Designing a nanobody against glycine cleavage system H protein 2

The chemical problem at this site is that long, flexible charged side chains sit among prolines, small strand residues and a tryptophan. A binder has to fit that uneven surface while compensating any polar group it takes away from water. The target is the lipoyl-binding domain of glycine cleavage system H protein 2 from Aquifex aeolicus, and the binder is a 120-residue nanobody. All structures and outcomes here are computed predictions, with no binding measurements behind them.

Target sequence: TVTVGVTDIGQARAGKIINIRIKPPGKYVKKGKPVASLESGKWAGPVPADIEGEVVERNEKLFDKPDLINEDPYGEGWIAKLK

Starting nanobody: EVQLVESGGGLVQPGGSLTLSCAASGSIDSILNMAWYRQAPGKKRELVAGIIRNGNRFYMDSVKGRFTISRDNAKNSVYLQMNSLRAEDTAVYYCAAFVVLDEDDFTSYWGQGTLVTVSS

Here is the predicted structure of the unmutated complex.
Amino acid sequence: TVTVGVTDIGQARAGKIINIRIKPPGKYVKKGKPVASLESGKWAGPVPADIEGEVVERNEKLFDKPDLINEDPYGEGWIAKLK
Amino acid sequence: EVQLVESGGGLVQPGGSLTLSCAASGSIDSILNMAWYRQAPGKKRELVAGIIRNGNRFYMDSVKGRFTISRDNAKNSVYLQMNSLRAEDTAVYYCAAFVVLDEDDFTSYWGQGTLVTVSS
């Protein structure tokens, strides 16, 4: 499986994340298509999949605490796992 | 389904200007944002500038002050005014629309791209 996160979306997206949508387990995502959608005060846009695959798990903590993406992008701020 | 048609690419000298246009048609009511990306040979596609439905604008650092994104709602179009062009701006520029229909139903649509070449 491959873990998808927001590792570097540039400073222009670097506002506090206030909402997220994540494709549900079982959904197939083609490379370059969105696996998730992020919203902040500055920007709302897709998180594209770097690889093609089926979502097997999504981080449901982010629905309550989306700013974990800002605080811990390489740890608790993971978004989805694809196989 | 959203269809996007880009235009305005071409050959320009360093320091010159171009305006890119992107017209959207089809199921446009669900578009959350429109954006310009670019891809140079051998590099990953990168977000250049975007505009959200609410009017907020977004620019990558290297184009701030040189590029301006704008929108004409009557024509369902976005424009990228590119000034003070540099060789590193050479790329195929793609228009994209991000559509959200539902919490689990969202996608991106892409145009075919328009080539911008900055060269003496």

Numbering runs sequentially along each chain and follows no antibody scheme. At the start, the nanobody's CDR1, CDR2 and framework residue L47 gather around target W43, while CDR3 lies over the target stretches R21 to P24 and K33 to S37. Each trial modifies the running best, and only predicted improvements carry forward.

Trial 1 is I52→Y in CDR2, and against the starting design the predicted outcome is a loss. The isoleucine rests against target W43 and A44, and tyrosine keeps both while also reaching target K42. The contacts alone don't explain the loss, though the larger ring may fit less comfortably. The binder keeps I52.

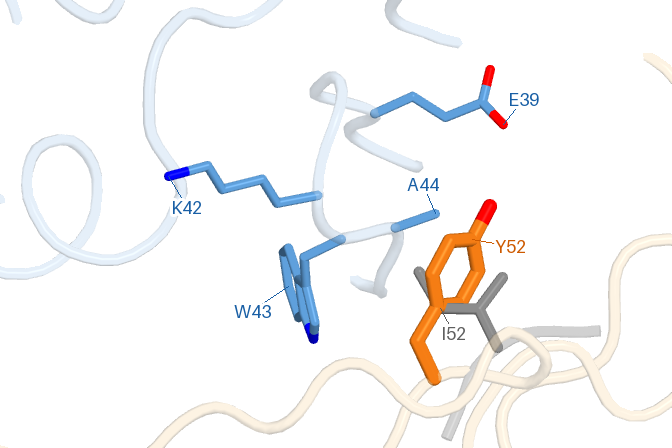
I52→Y beside target K42, W43 and A44, with the old side chain gray, the new one orange and target residues blue. Dashes in these pictures mark polar contacts in a single prediction; only those that persist from model to model count as bonds in the text.

Trial 2 is T107→D in CDR3, and predicted affinity improves over the running best. Threonine only grazes target K33 and P34, whereas aspartate lies against K33 and forms a salt bridge with it. The likely benefit is that a nearly idle position now supplies a countercharge to a nearby lysine. D107 carries forward.

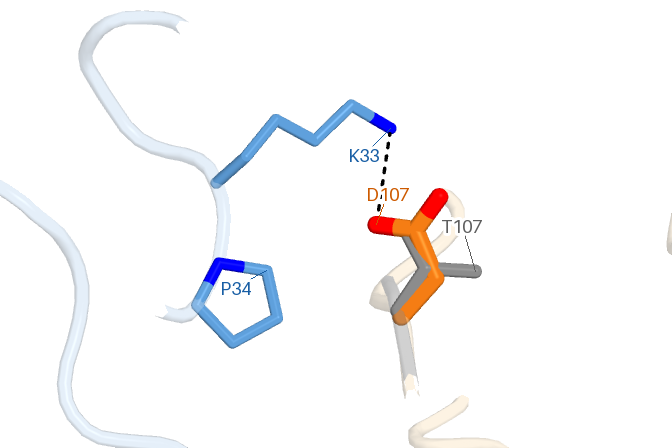
T107→D with target K33 and P34.

Trial 3 pairs R57→K in CDR2 with D104→E in CDR3, and the bottom line is essentially unchanged predicted binding. Binder R57 has no steady target contact, and lysine merely brushes target K42. Glutamate at 104 preserves the packing against target P24 and the salt bridge to target R58, so its extra methylene seems to be accommodated. Neither mutation is kept.

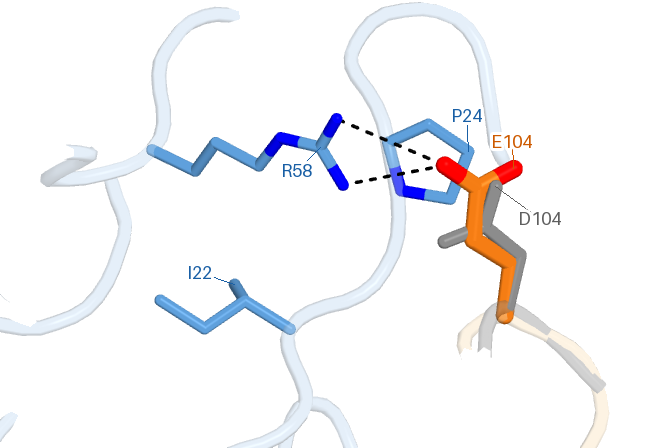
D104→E with target I22, P24 and R58.

Trial 4 combines I51→L in CDR2 with D104→G, and this variant is predicted to be a weaker binder than the running best. Either residue at 51 hardly reaches target W43. Glycine at 104 gives up target P24 and R58 for a backbone hydrogen bond to target R21. Binder D105 gains a salt bridge to target K23, but binder V100 and E103 stop packing against R21, and binder F98 leaves target P34. A more flexible CDR3 could explain this rearrangement, although the mutations are not tested separately. Both are dropped.

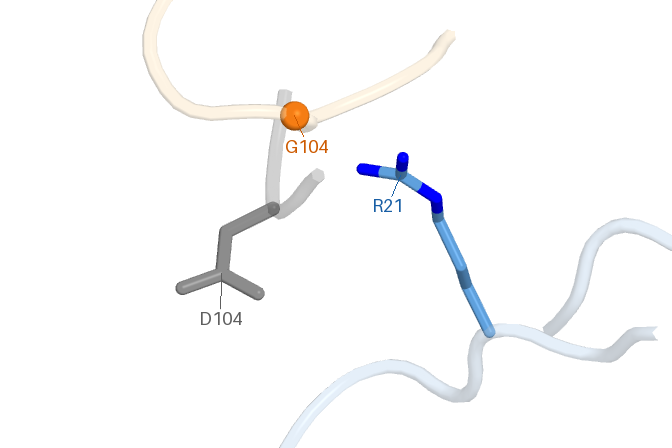
D104→G near target R21, with the earlier binder superimposed on the new pose.

Trial 5 adds D104→V and D107→E, which together should leave binding about the same. Valine loses the salt bridge to target R58 but still touches target P24, and its backbone hydrogen-bonds to target K23. E107 retains the salt bridge to target K33. Elsewhere, binder K44 pairs with target D8, and binder S108 loses its backbone hydrogen bond to K33. The R58 bridge therefore looks dispensable, at least when other contacts can compensate. The running best stands.

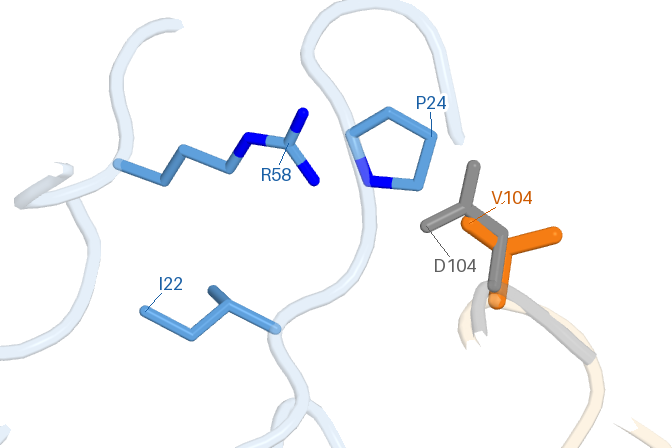
D104→V with target I22, P24 and R58.

Trial 6 is L32→K in CDR1, and the variant is expected to associate about as readily as the running best. Like leucine, lysine sits against target A44. It adds a salt bridge to target E39 but also brings its positive charge close to target R21, so attraction and repulsion plausibly cancel. The binder keeps L32.

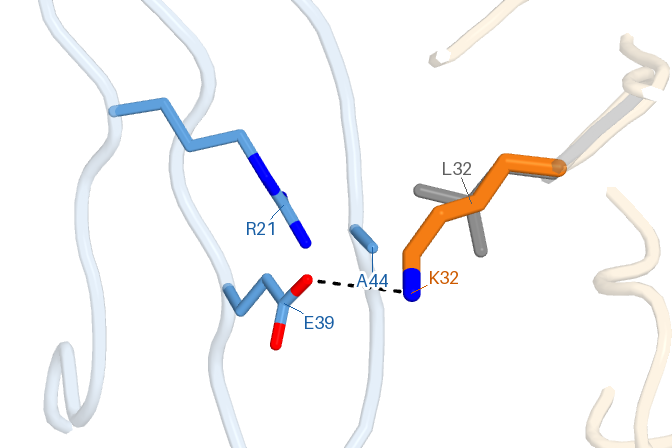
L32→K with target R21, E39 and A44.

Trial 7 is N33→T in CDR1, and relative to the running best the computed outcome is a gain. Both residues contact target W43 and hydrogen-bond to the backbone of target A44, so the contacts offer no clear explanation. Threonine is β-branched and has fewer conformations available, which may make the same interactions cheaper to form. T33 carries forward.

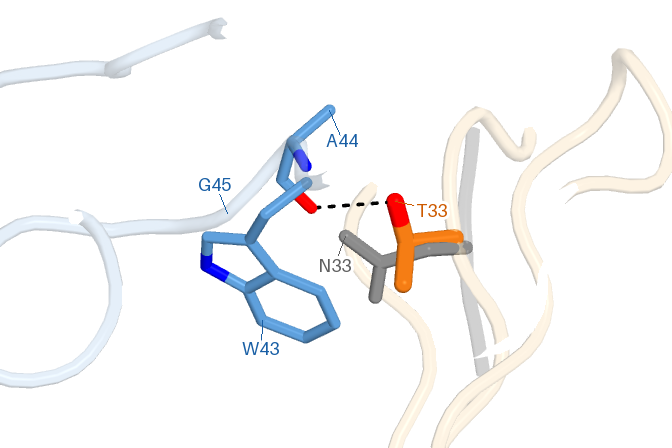
N33→T with target W43, A44 and G45.

Trial 8 is F106→E in CDR3, and predicted affinity declines sharply from the running best. Phenylalanine nestles between target R21 to K23 and P34 to S37, with a backbone hydrogen bond to K23. With glutamate, the binder has no reliably predicted placement. Despite the basic neighbours, this spot apparently wants a nonpolar partner for its small residues and for the hydrocarbon stems of arginine and lysine. F106 stays.

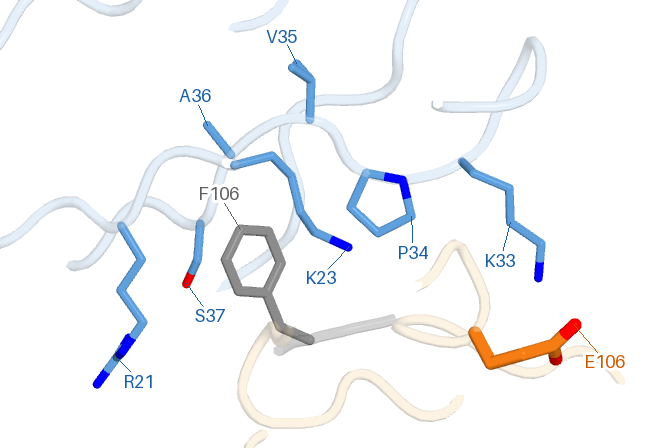
The F106→E variant laid onto the earlier pose, with target R21, K23 and K33 to S37.

Trial 9 makes V100→P and F106→W in CDR3, and the upshot is far poorer predicted binding. Valine ordinarily leans on target R21, which F106 also touches, but this variant's pose is too uncertain to assign contacts. Proline could distort the loop, and tryptophan could be too bulky for the phenylalanine's niche. The trial cannot separate these explanations, and neither mutation is kept.

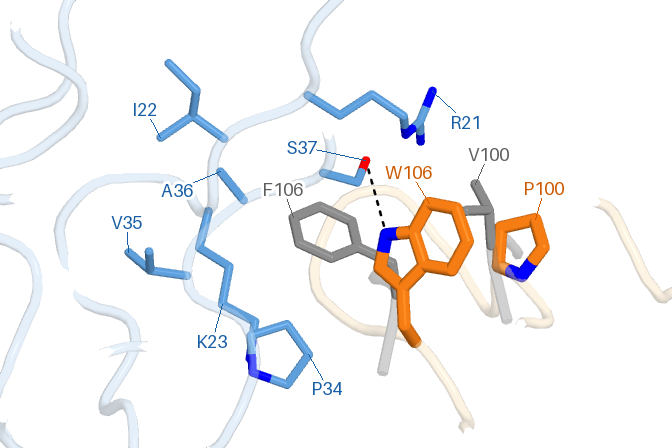
F106→W and V100→P with target R21 to K23 and P34 to S37.

Trial 10 is S108→Y in CDR3, modelled as a much weaker binder than the running best. Serine touches target P34 and makes a backbone hydrogen bond to target K33. Tyrosine contacts target P46 instead, while binder T33 and L47 both lose their packing against target W43. The ring probably cannot fit where serine sits and shifts the binder enough to disturb other contacts. S108 stays.

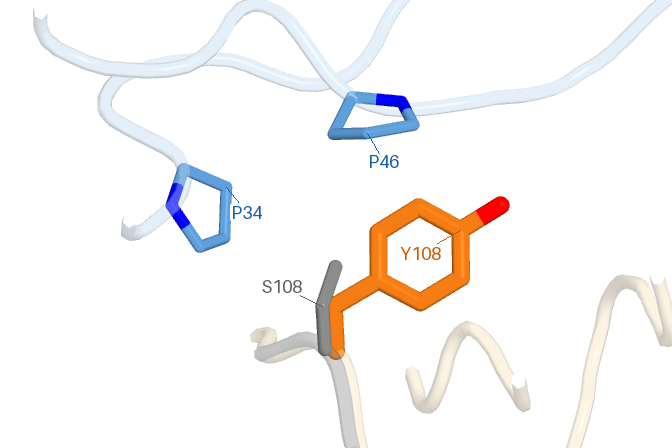
S108→Y with target P34 and P46.

Trial 11 introduces F106→D, which is predicted to make binding much weaker. The ring's broad contact with the target gives way to a complex that cannot be modelled with confidence. As with glutamate, the likely cost is lost nonpolar packing plus a carboxylate in a place where it is hard to solvate. The mutation is discarded.

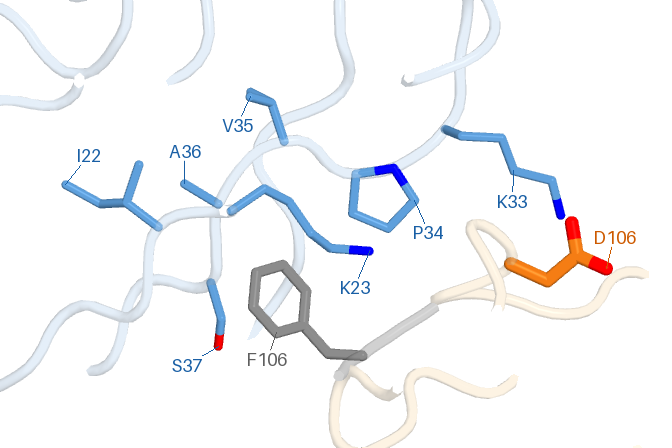
The F106→D variant laid onto the earlier pose, with target I22, K23 and K33 to S37.

Trial 12 is V100→G, and the variant is expected to associate far less readily than the running best. Valine's packing against target R21 is replaced by backbone hydrogen bonds to that residue from binder G100 and D102. Meanwhile binder L32 and I52 lose target A44, and binder T33 no longer packs against target W43. These wider losses suggest that valine helps hold CDR3 in a shape that lets the other loops settle. V100 stays.

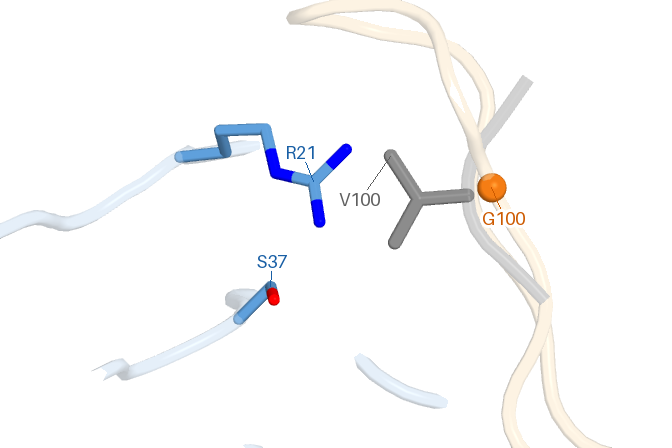
V100→G with target R21 and S37.

Trial 13 combines D104→E with F106→P, and against the running best the predicted outcome is a large loss. E104 keeps target P24 and R58. Proline retains the backbone hydrogen bond to target K23 and touches K23, P34 and A36, but misses target R21, I22, V35 and S37. Binder D105 gains salt bridges to target K23 and K27, while binder T33 and L47 lose target W43 and binder F98 loses P34. Since E104 is tolerated in trial 3, proline is the likelier cause, though it is not tested alone. Both mutations are dropped.

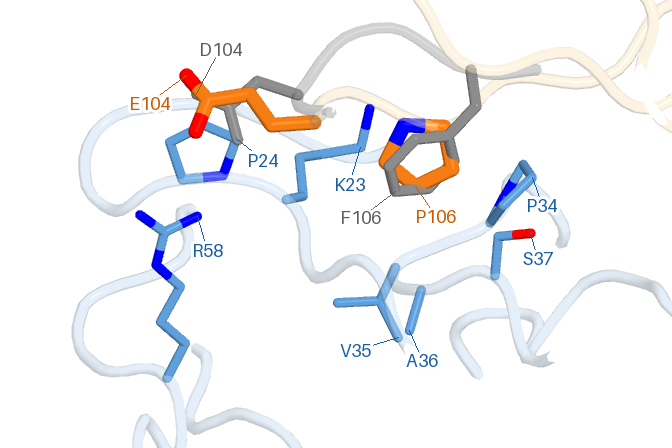
F106→P and D104→E with target K23, P24, P34 to S37 and R58.

Trial 14 is V100→I, and predicted affinity shows no real departure from the running best. Isoleucine rests on target R21 just as valine does. Both are nonpolar and β-branched, and the extra carbon seems to find nothing useful to do. The binder keeps V100.

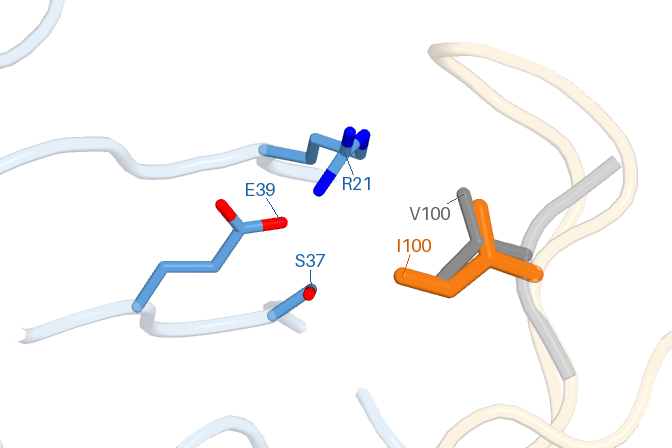
V100→I with target R21, S37 and E39.

Trial 15 makes E103→A and F106→L in CDR3, and the bottom line is much poorer predicted binding. In the running best, E103 lies against target R21 and forms a salt bridge with it, while F106 fills its niche. The variant yields no trustworthy pose. Alanine removes a charge and leucine replaces a flat ring with a smaller, branched group, so either or both may be responsible. Neither is kept.

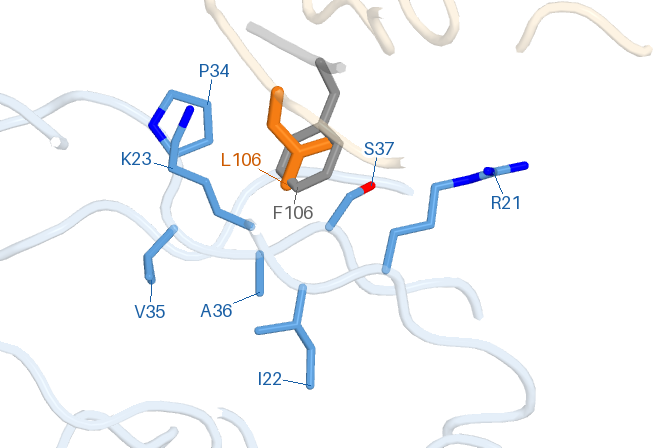
F106→L with target R21 to K23 and P34 to S37.

Trial 16 pairs F58→N in CDR2 with F98→L in CDR3, giving a variant predicted to bind more strongly than the running best. Asparagine at 58 touches target W43, as phenylalanine does. Leucine at 98 keeps target S37 and G45 but gives up target P34 and P46. The reduced contact doesn't explain the gain, although smaller side chains might let the surfaces settle together more easily. Neither mutation can be credited alone, and both carry forward.

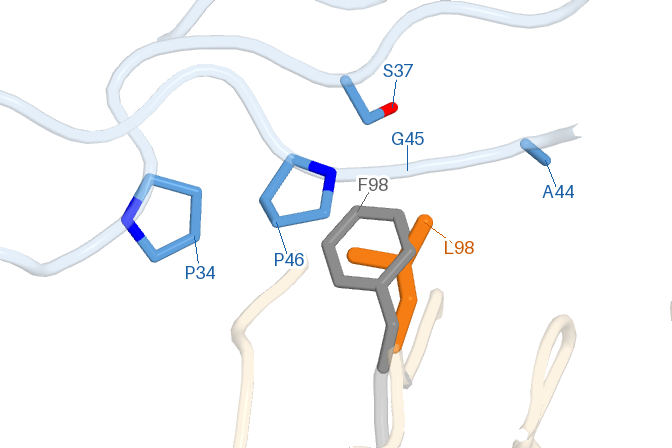
F98→L with target P34, S37, G45 and P46.

The best design overall carries N33→T, F58→N, F98→L and T107→D. It is predicted to bind far better than the starting nanobody, and its interface is modelled with confidence.

Final nanobody: EVQLVESGGGLVQPGGSLTLSCAASGSIDSILTMAWYRQAPGKKRELVAGIIRNGNRNYMDSVKGRFTISRDNAKNSVYLQMNSLRAEDTAVYYCAALVVLDEDDFDSYWGQGTLVTVSS

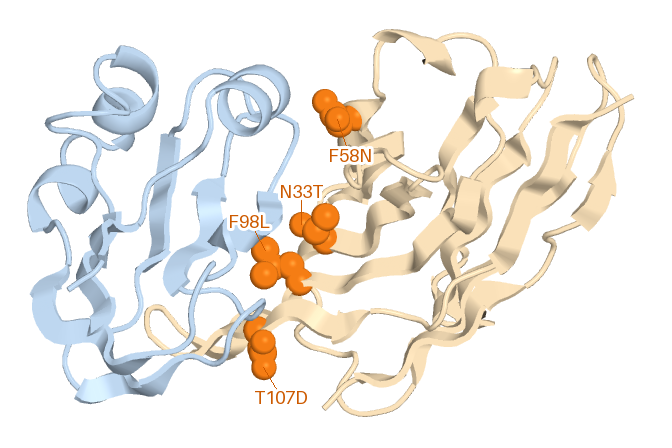
The whole final complex, with the target pale blue, the binder pale orange and side chains that differ from the start as orange spheres.

For this target, the predictions favor a CDR3 built around phenylalanine at 106, set between target R21 to K23 and P34 to S37. Every variant replacing it fares much worse, although only the acidic replacements are tested alone. Around it, they favor valine or isoleucine at 100 against target R21, the small serine at 108 beside target P34, and an acid at 107 facing target K33. Binder E103 and D104 pair with target R21 and R58, though E103 is never changed alone and 104 appears to tolerate glutamate or valine.

Around target W43 and A44, the favored arrangement has binder T33 hydrogen-bonding to the target backbone, with L32, L47 and I52 supplying nonpolar packing and N58 and L98 taken as a pair. The predictions argue against acids at 106, tyrosine at 52 or 108, and glycine at 100 and possibly 104. They also suggest that a new salt bridge is worth little when it brings like charges together or comes at the expense of packing.